The surface covered by the binder lay mainly on two stretches of the target, a DUF971 domain-containing protein from Paraburkholderia. One was a strand near the N terminus, and the other was a largely nonpolar strand and turn later in the chain. The binder was a nanobody (VHH) of 125 residues, numbered sequentially along its chain.

Target sequence: MNTPLEVRNAPDALSLVWPSGETQRFAHADLRRACPCAACRSARLGGNTLEIAEAIRVREIAPMGYGVQLVFSDGHDRGIFPWRWFEQFDARR

Starting design: QVQLVESGGGSVQAGGSLRLSCAASGTILSSYVVGWFRQAPGKEREGVAALSDARGATYYADSVKGRFTVSLDNAKNTVYLQMNSLKPEDTALYYCAAYEVESTGYTIRYLKTYWGQGTQVTVSA

Co-folded model of the target and the binder:
């Protein structure tokens, strides 16, 4: 499991820089819709549409050992995104 | 030089409890992001529990939530993992890790990661 060199929270996107030099960029709303916390995952499996404002932003990022915690502008702070989650996007490319 | 030493592992029967310790020297753990990891034979290392330095929040893998508790004792410069209601699938080599980071409101830069040597936990049925 790789740890990124940098996680940057820009006004409209989250970006990661990996030791390989590869970079990733994610829109804030996409991160909120994909939040892997138990409550969000359960809501998606139950068929409920998450009510995500288009203006949603990542308000704060906090380092975790195996991922990053994202705090969203709607007050949702349960989202800890493991590095494996980000690596899965890389594997699809 | 930062060094981490895990202790407290051992053999217990299912349903038992253990408390792991991660003692640090050469630094103050409260200035680091600290996490517990485990690796069972033939499996990838997985995150078990972590302390977030930004909000003081704790995180637990779904498989241990409600059974494990992570805590920091600043006076002893030691992080603990209290493991209750242990199951055979908790059998693994347990590691602590300390992450040196530079963090602003916009950017986290991961500088260096320190790992302990690990402590074995074996849970028999």
């Amino acid at each position: 499991m790789n740890t990124p060199l940098e996680v940057r929270n820009a006004p409209d996107a989250l970006s990661l820089v990996w030791p390989s030099g590869e970079t990733q960029r994610f829109a804030h709303a996409d991160l909120r819709r994909a939040c892997p916390c138990a409550a969000c995952r359960s809501a998606r499996l139950g068929g409920n549409t998450l009510e995500i404002a288009e203006a949603i932003r990542v308000r704060e990022i906090a380092p975790m050992g195996y991922g990053v915690q994202l705090v969203f502008s709607d007050g949702h702070d349960r989202g800890i995104f493991p590095w494996r989650w980000f690596e899965q996007f890389d594997a699809r490319r | 030089q930062v060094q981490l030493v895990e202790s407290g592992g051992g053999s217990v029967q299912a349903g038992g409890s253990l408390r792991l310790s991660c003692a640090a020297s050469g630094t103050i753990l409260s200035s680091y992001v600290v996490g517990w990891f485990r690796q069972a034979p033939g499996k990838e290392r997985e995150g078990v529990a972590a302390l977030s330095d930004a909000r003081g929040a704790t995180y637990y893998a779904d498989s241990v939530k409600g059974r494990f508790t992570v805590s920091l004792d600043n006076a002893k410069n030691t992080v603990y993992l209290q493991m209750n209601s242990l199951k055979p699938e908790d059998t693994a080599l347990y590691y602590c890790a300390a992450y040196e980071v530079e963090s602003t409101g916009y950017t986290i830069r991961y500088l260096k990661t320190y790992w302990g040597q690990g402590t074995q936990v074996t849970v028999s049925a």

In the starting model, binder CDR3 ran alongside the N-terminal strand, with Y106, I108 and Y110 forming backbone hydrogen bonds to target N9, V7 and L5, respectively. Binder V33, F37, S52, Y59, Y99 and V101 surrounded the target segment from P63 to Y66. Binder E44, R55, D62 and R109 formed salt bridges with target R84, E60, R41 and E6, respectively.

All structures and binding outcomes described here came from computation, not from experiment. Each design was made from, and compared with, the best one so far, termed the working design.

The first design combined R55H in CDR2 with Y99I in CDR3 and was predicted to be an equivalent binder to the starting design. H55 gave up the salt bridge to target E60 and only grazed A62. I99 still rested against target G65 but had no hydroxyl to bond to its backbone. The salt bridges from binder E44 and D62 also disappeared, suggesting that these polar contacts together contributed little. The working design was unchanged.

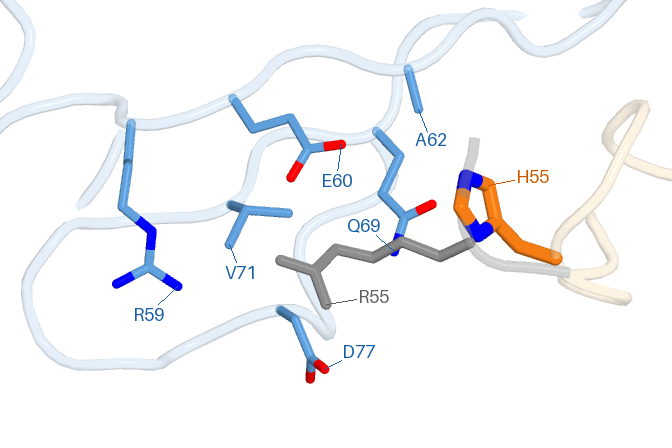
R55H near target E60, A62 and Q69, with the old side chain in gray, the new one in orange and target residues in blue. Only one of the repeated predictions is pictured each time, with dashes for its possible hydrogen bonds; the text goes by what most predictions agree on, which may be fewer bonds.

Predicted affinity for the S103A variant stayed about the same. Neither serine nor alanine at this CDR3 position touched the target consistently, so removing the hydroxyl had no evident interaction to disturb. The substitution was not kept.

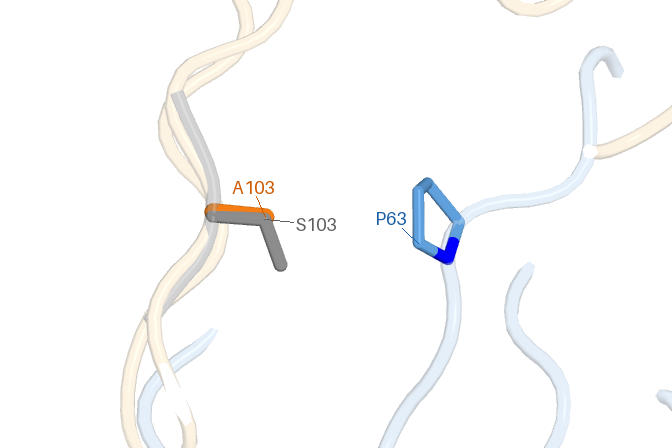
S103A, shown with target P63.

With Y59G in CDR2 and Y110V in CDR3, the binder likely ranked below the working design. Y59 had lain against target Y66 and I80, while Y110 had contacted T3, P4, P63 and W83. The variant could not be placed reliably on the target. Loss of aromatic surface was a plausible cause, although the effects of the substitutions could not be separated, and both were discarded.

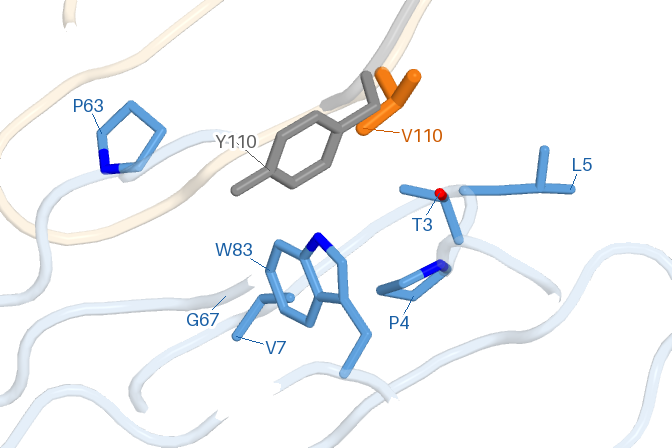
Y110V among target T3, P4, L5, P63 and W83.

With G105S, the binder was expected to bind the target much as before. This CDR3 residue had no persistent target contact as either glycine or serine, and the loop apparently had room for a small side chain. Glycine was retained.

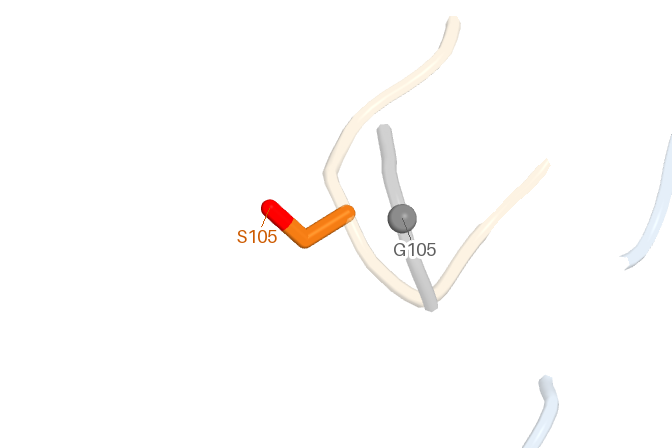
G105S, with no target residue near enough to be drawn.

Relative to the working design, I108K made the nanobody a far poorer predicted binder. I108 had paired its backbone with target V7 and set its side chain against I61, A62 and P63, linking the two stretches of the site. The lysine variant gave no dependable model of the complex, probably because a charged amine was costly to bury among nonpolar groups. Isoleucine was retained.

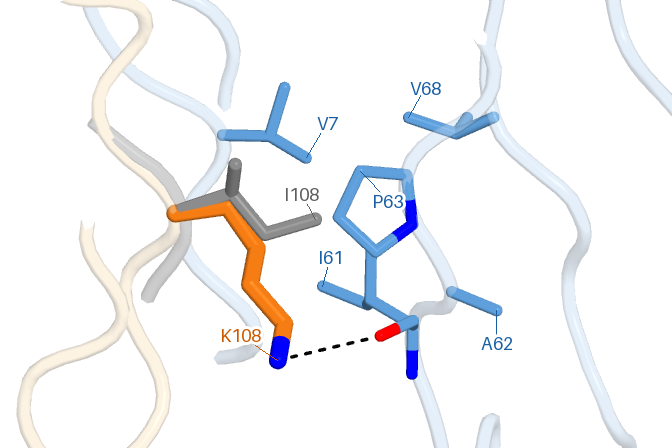
I108K beside target V7, I61, A62 and P63.

For the S52Y variant in CDR2, predicted affinity was essentially unchanged. Serine had touched target M64, whereas the larger tyrosine found no stable partner. Elsewhere, binder Y110 gained a hydrogen bond to the M64 backbone and binder D62 lost its salt bridge. The ring seemed to be tolerated without being used, and it was not carried forward.

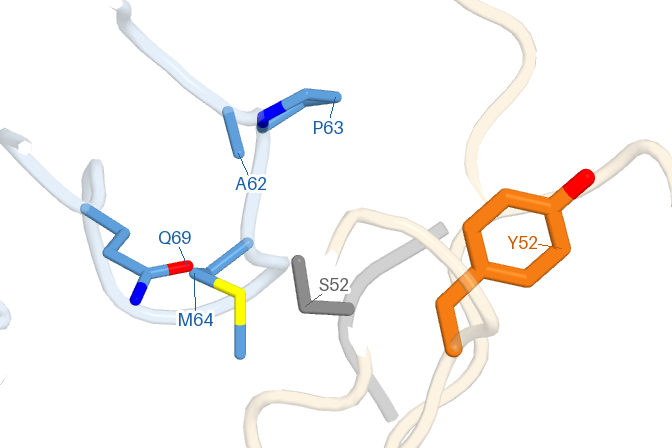
S52Y near target A62, P63, M64 and Q69.

A design carrying Y99S and Y110V, both in CDR3, was predicted to rank below the working design. The substitutions removed the ring that had contacted and hydrogen-bonded to target G65 and the ring that had reached W83, and no binding mode was modelled with confidence. Y110V had now appeared in two weaker designs, which cast suspicion on it, but it was never tested alone. Both tyrosines were retained.

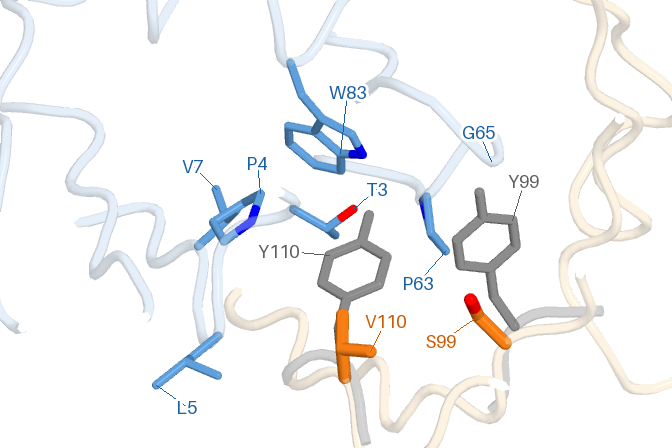
Y110V and Y99S, shown with target T3, P4, P63, G65 and W83.

With Y106L in CDR3, modelled binding was about as avid as before. Leucine preserved the backbone hydrogen bond to target N9, an interaction that did not require a ring. Binder R109 also came close to the similarly charged target R8, without an evident penalty. The working design stayed as it was.

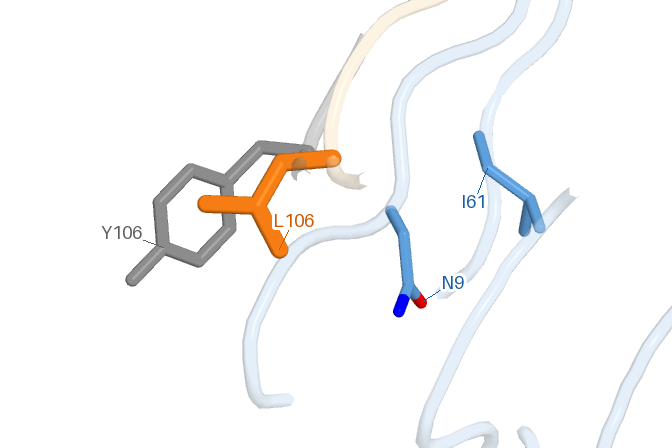
Y106L next to target N9 and I61.

Together, L51I in CDR2 and S103M in CDR3 produced an equivalent predicted binder. The marginal contact of L51 with target M64 vanished, as did that of neighboring binder S52, while the longer M103 reached target P63. These changes may have offset one another, or each may have been too minor to matter. Neither substitution was adopted.

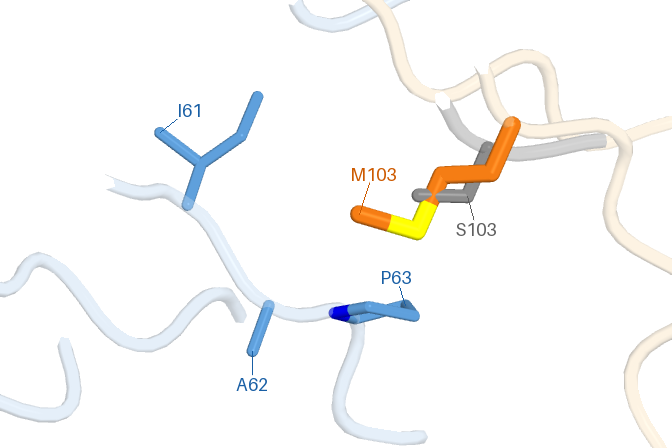
S103M alongside target I61, A62 and P63.

Computed affinity for the Y106F variant remained about level. The backbone bond to target N9 persisted, and the tyrosine hydroxyl appeared dispensable, consistent with the leucine result. A new salt bridge between binder R55 and target D77 brought no evident benefit, and the design was set aside.

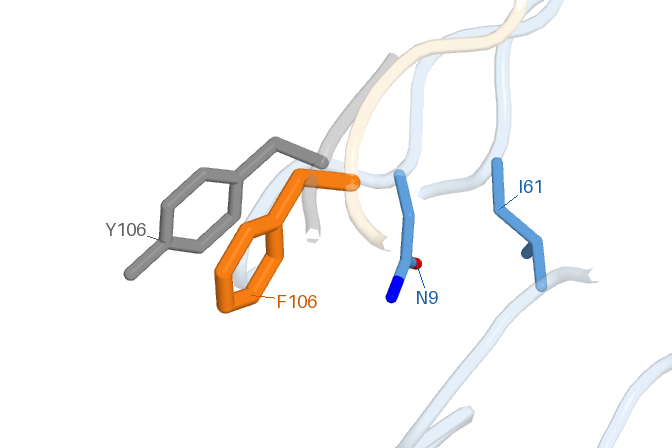
Y106F next to target N9 and I61.

With Y110E, the binder ranked far below the working design in predicted binding. The tyrosine had spanned target T3, P4, P63 and W83 while its backbone bonded to L5, whereas the glutamate variant had no reliable placement. This single substitution pointed directly to the importance of the position. A short, charged side chain probably could neither cover the proline and tryptophan rings nor remain well hydrated between them. Y110 was retained.

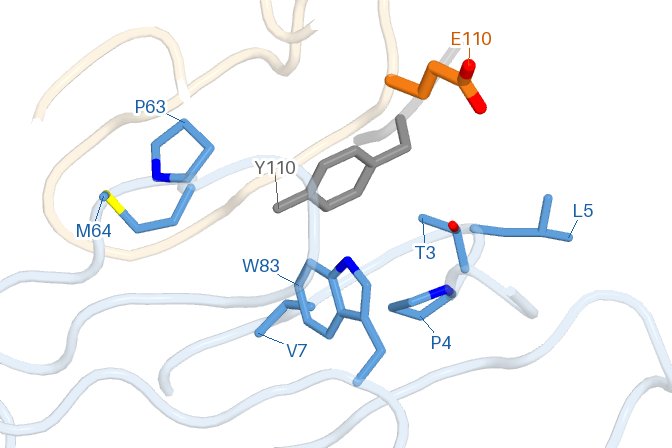
Y110E among target T3, P4, L5, P63 and W83.

With S52A, the binder was expected to hold the target about as well as before. Alanine maintained the contact with target M64, suggesting that the serine hydroxyl had added little. As with S52Y, binder Y110 gained a hydrogen bond to the M64 backbone without improving the outcome. The starting sequence remained the working design.

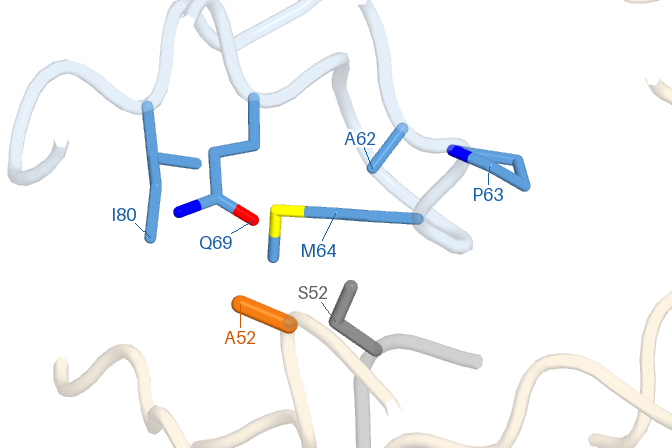
S52A near target P63, M64 and Q69.

Relative to the working design, V33P in CDR1 made the nanobody a better predicted binder. Proline contacted target P63 and M64, just as valine had. The new contacts arose elsewhere, between binder A50 and target G65 and between binder R55 and target A62. The compact, rigid ring may have steadied CDR1 or allowed CDR2 to settle closer to the target. The V33P variant became the working design.

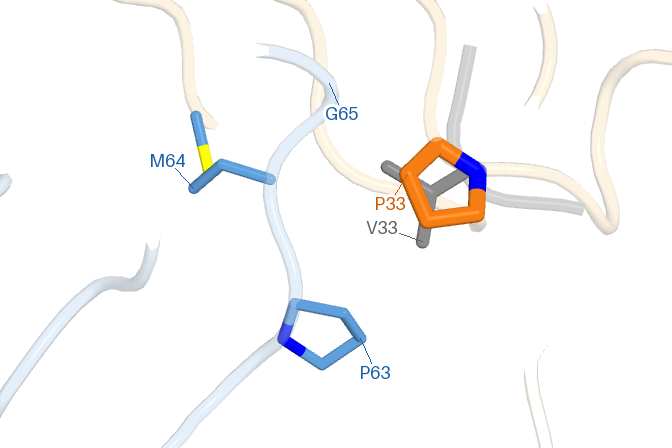
V33P facing target P63, M64 and G65.

When G35W was introduced into CDR1 on this background, predicted affinity fell sharply. G35 had only just reached target G65, and with tryptophan the complex could no longer be modelled convincingly. The bulky indole most likely occupied space needed by the target turn. The substitution was discarded.

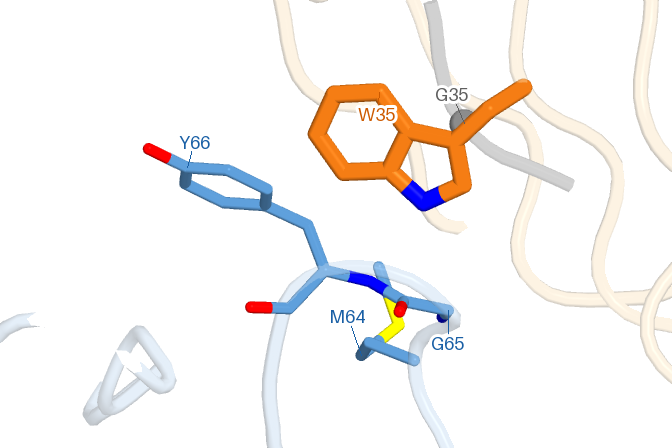
G35W facing target M64, G65 and Y66.

With Y99F and Y106W, the binder likely ranked below the working design. F99 stayed against target G65 but lost the hydrogen bond to its backbone and a contact with T3 that Y99 had made in the working design. W106 kept the backbone bond to target N9 and added packing against it, while the salt bridge from binder E44 disappeared. The lost bonds were not a sufficient explanation, since the R55H/Y99I design had lacked them without penalty. Neither substitution could be singled out, and neither was kept.

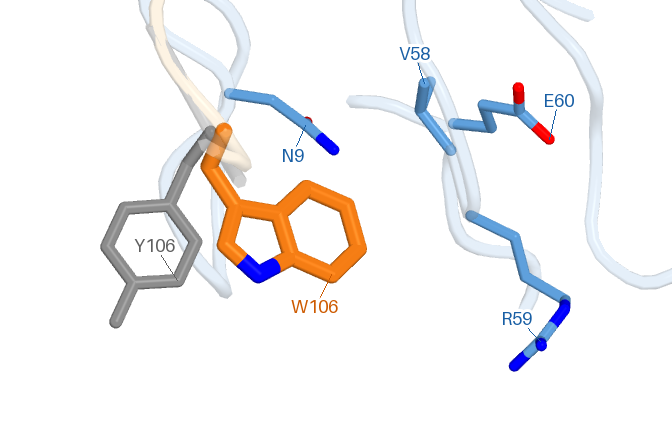
Y106W near target N9, V58, R59 and E60.

With S103A and Y106D, the binder was predicted to bind much as the working design did. A103 lost the faint contact that serine had made with target P63, and D106 preserved the backbone bond to target N9. Binder Y59 gained a contact with target P82, while binder K65 approached the positively charged target R41. Position 106 thus appeared to tolerate even a negative charge. The working design still carried V33P alone.

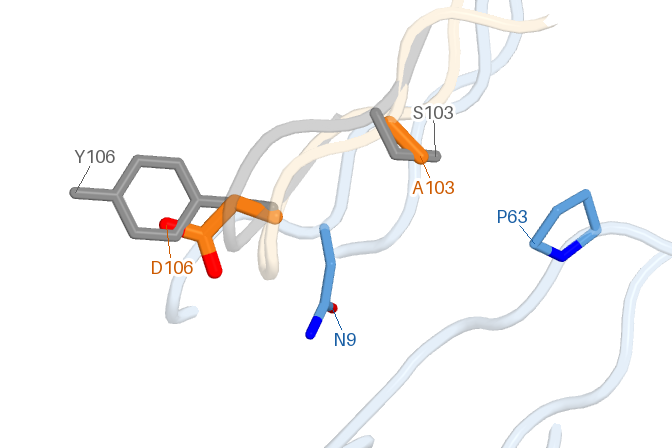
Y106D and S103A, shown with target N9 and P63.

The combination of G35A and Y106N gave a better predicted binder than the working design. A35 made firm contact with target G65, which glycine had only brushed, so a methyl group seemed to fit where an indole had not. N106 kept the backbone bond to target N9 and added both packing and a further hydrogen bond with that residue, as suited an amide facing another amide. Binder S103 gained contact with target P63, and binder A50 lost contact with G65. Either substitution could have produced the gain, and both joined V33P in the working design.

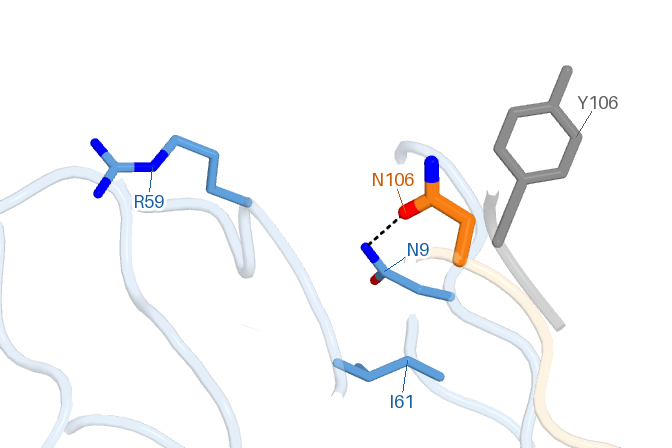
Y106N beside target N9, R59 and I61.

Predicted affinity rose for the S52N variant of that design. Asparagine kept the contact with target M64 and added a hydrogen bond to the backbone of P63. Binder A35 reached target Y66 and binder A50 regained G65, although binder Y99 lost its hydrogen bond to the G65 backbone. The amide probably offered a polar reach that serine and alanine lacked, without the bulk of tyrosine, though alanine and tyrosine had been tried only on the starting sequence. S52N was carried forward.

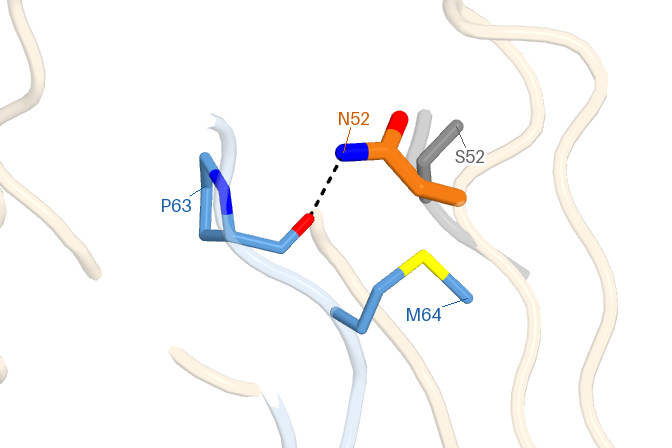
S52N beside target P63 and M64.

The best design overall therefore carried V33P, G35A, S52N and Y106N. It was predicted to bind far better than the starting design, and its interface was modelled with moderate confidence.

Final design: QVQLVESGGGSVQAGGSLRLSCAASGTILSSYPVAWFRQAPGKEREGVAALNDARGATYYADSVKGRFTVSLDNAKNTVYLQMNSLKPEDTALYYCAAYEVESTGNTIRYLKTYWGQGTQVTVSA

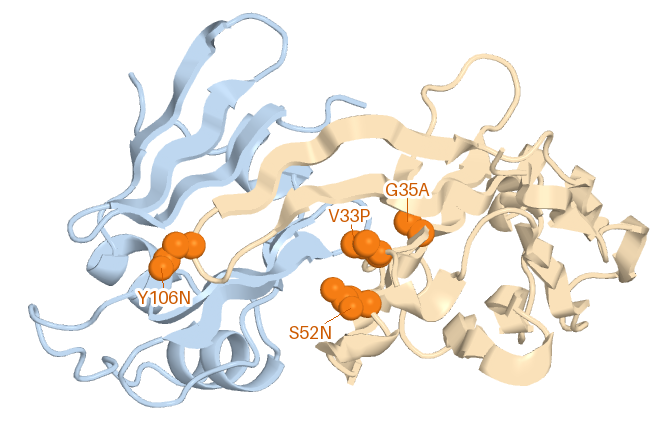
The whole final complex, with the target in pale blue, the binder in pale orange and the side chains that differ from the start as orange spheres.

Taken together, the predictions favored a CDR3 that paired its backbone with target L5, V7 and N9 and was anchored by hydrophobic side chains. These were isoleucine at binder position 108, against target I61, A62 and P63, and tyrosine at 110, against T3, P4 and W83. Around the target segment from P63 to Y66, they favored compact binder residues, namely proline at 33, asparagine at 52 to reach the target backbone, and possibly alanine at 35. Binder F37 and Y59 supplied aromatic cover for target Y66 in the final model, although neither was varied alone.

Binder position 106 accepted varied side chains, with asparagine adding a hydrogen bond in a favored combination. Positions 103 and 105 were indifferent to the substitutions tried, and peripheral salt bridges came and went with little apparent effect. The predictions argued most strongly against lysine at 108, glutamate at 110 and tryptophan at 35, and hence against placing charge at the hydrophobic anchors or bulk against the target turn.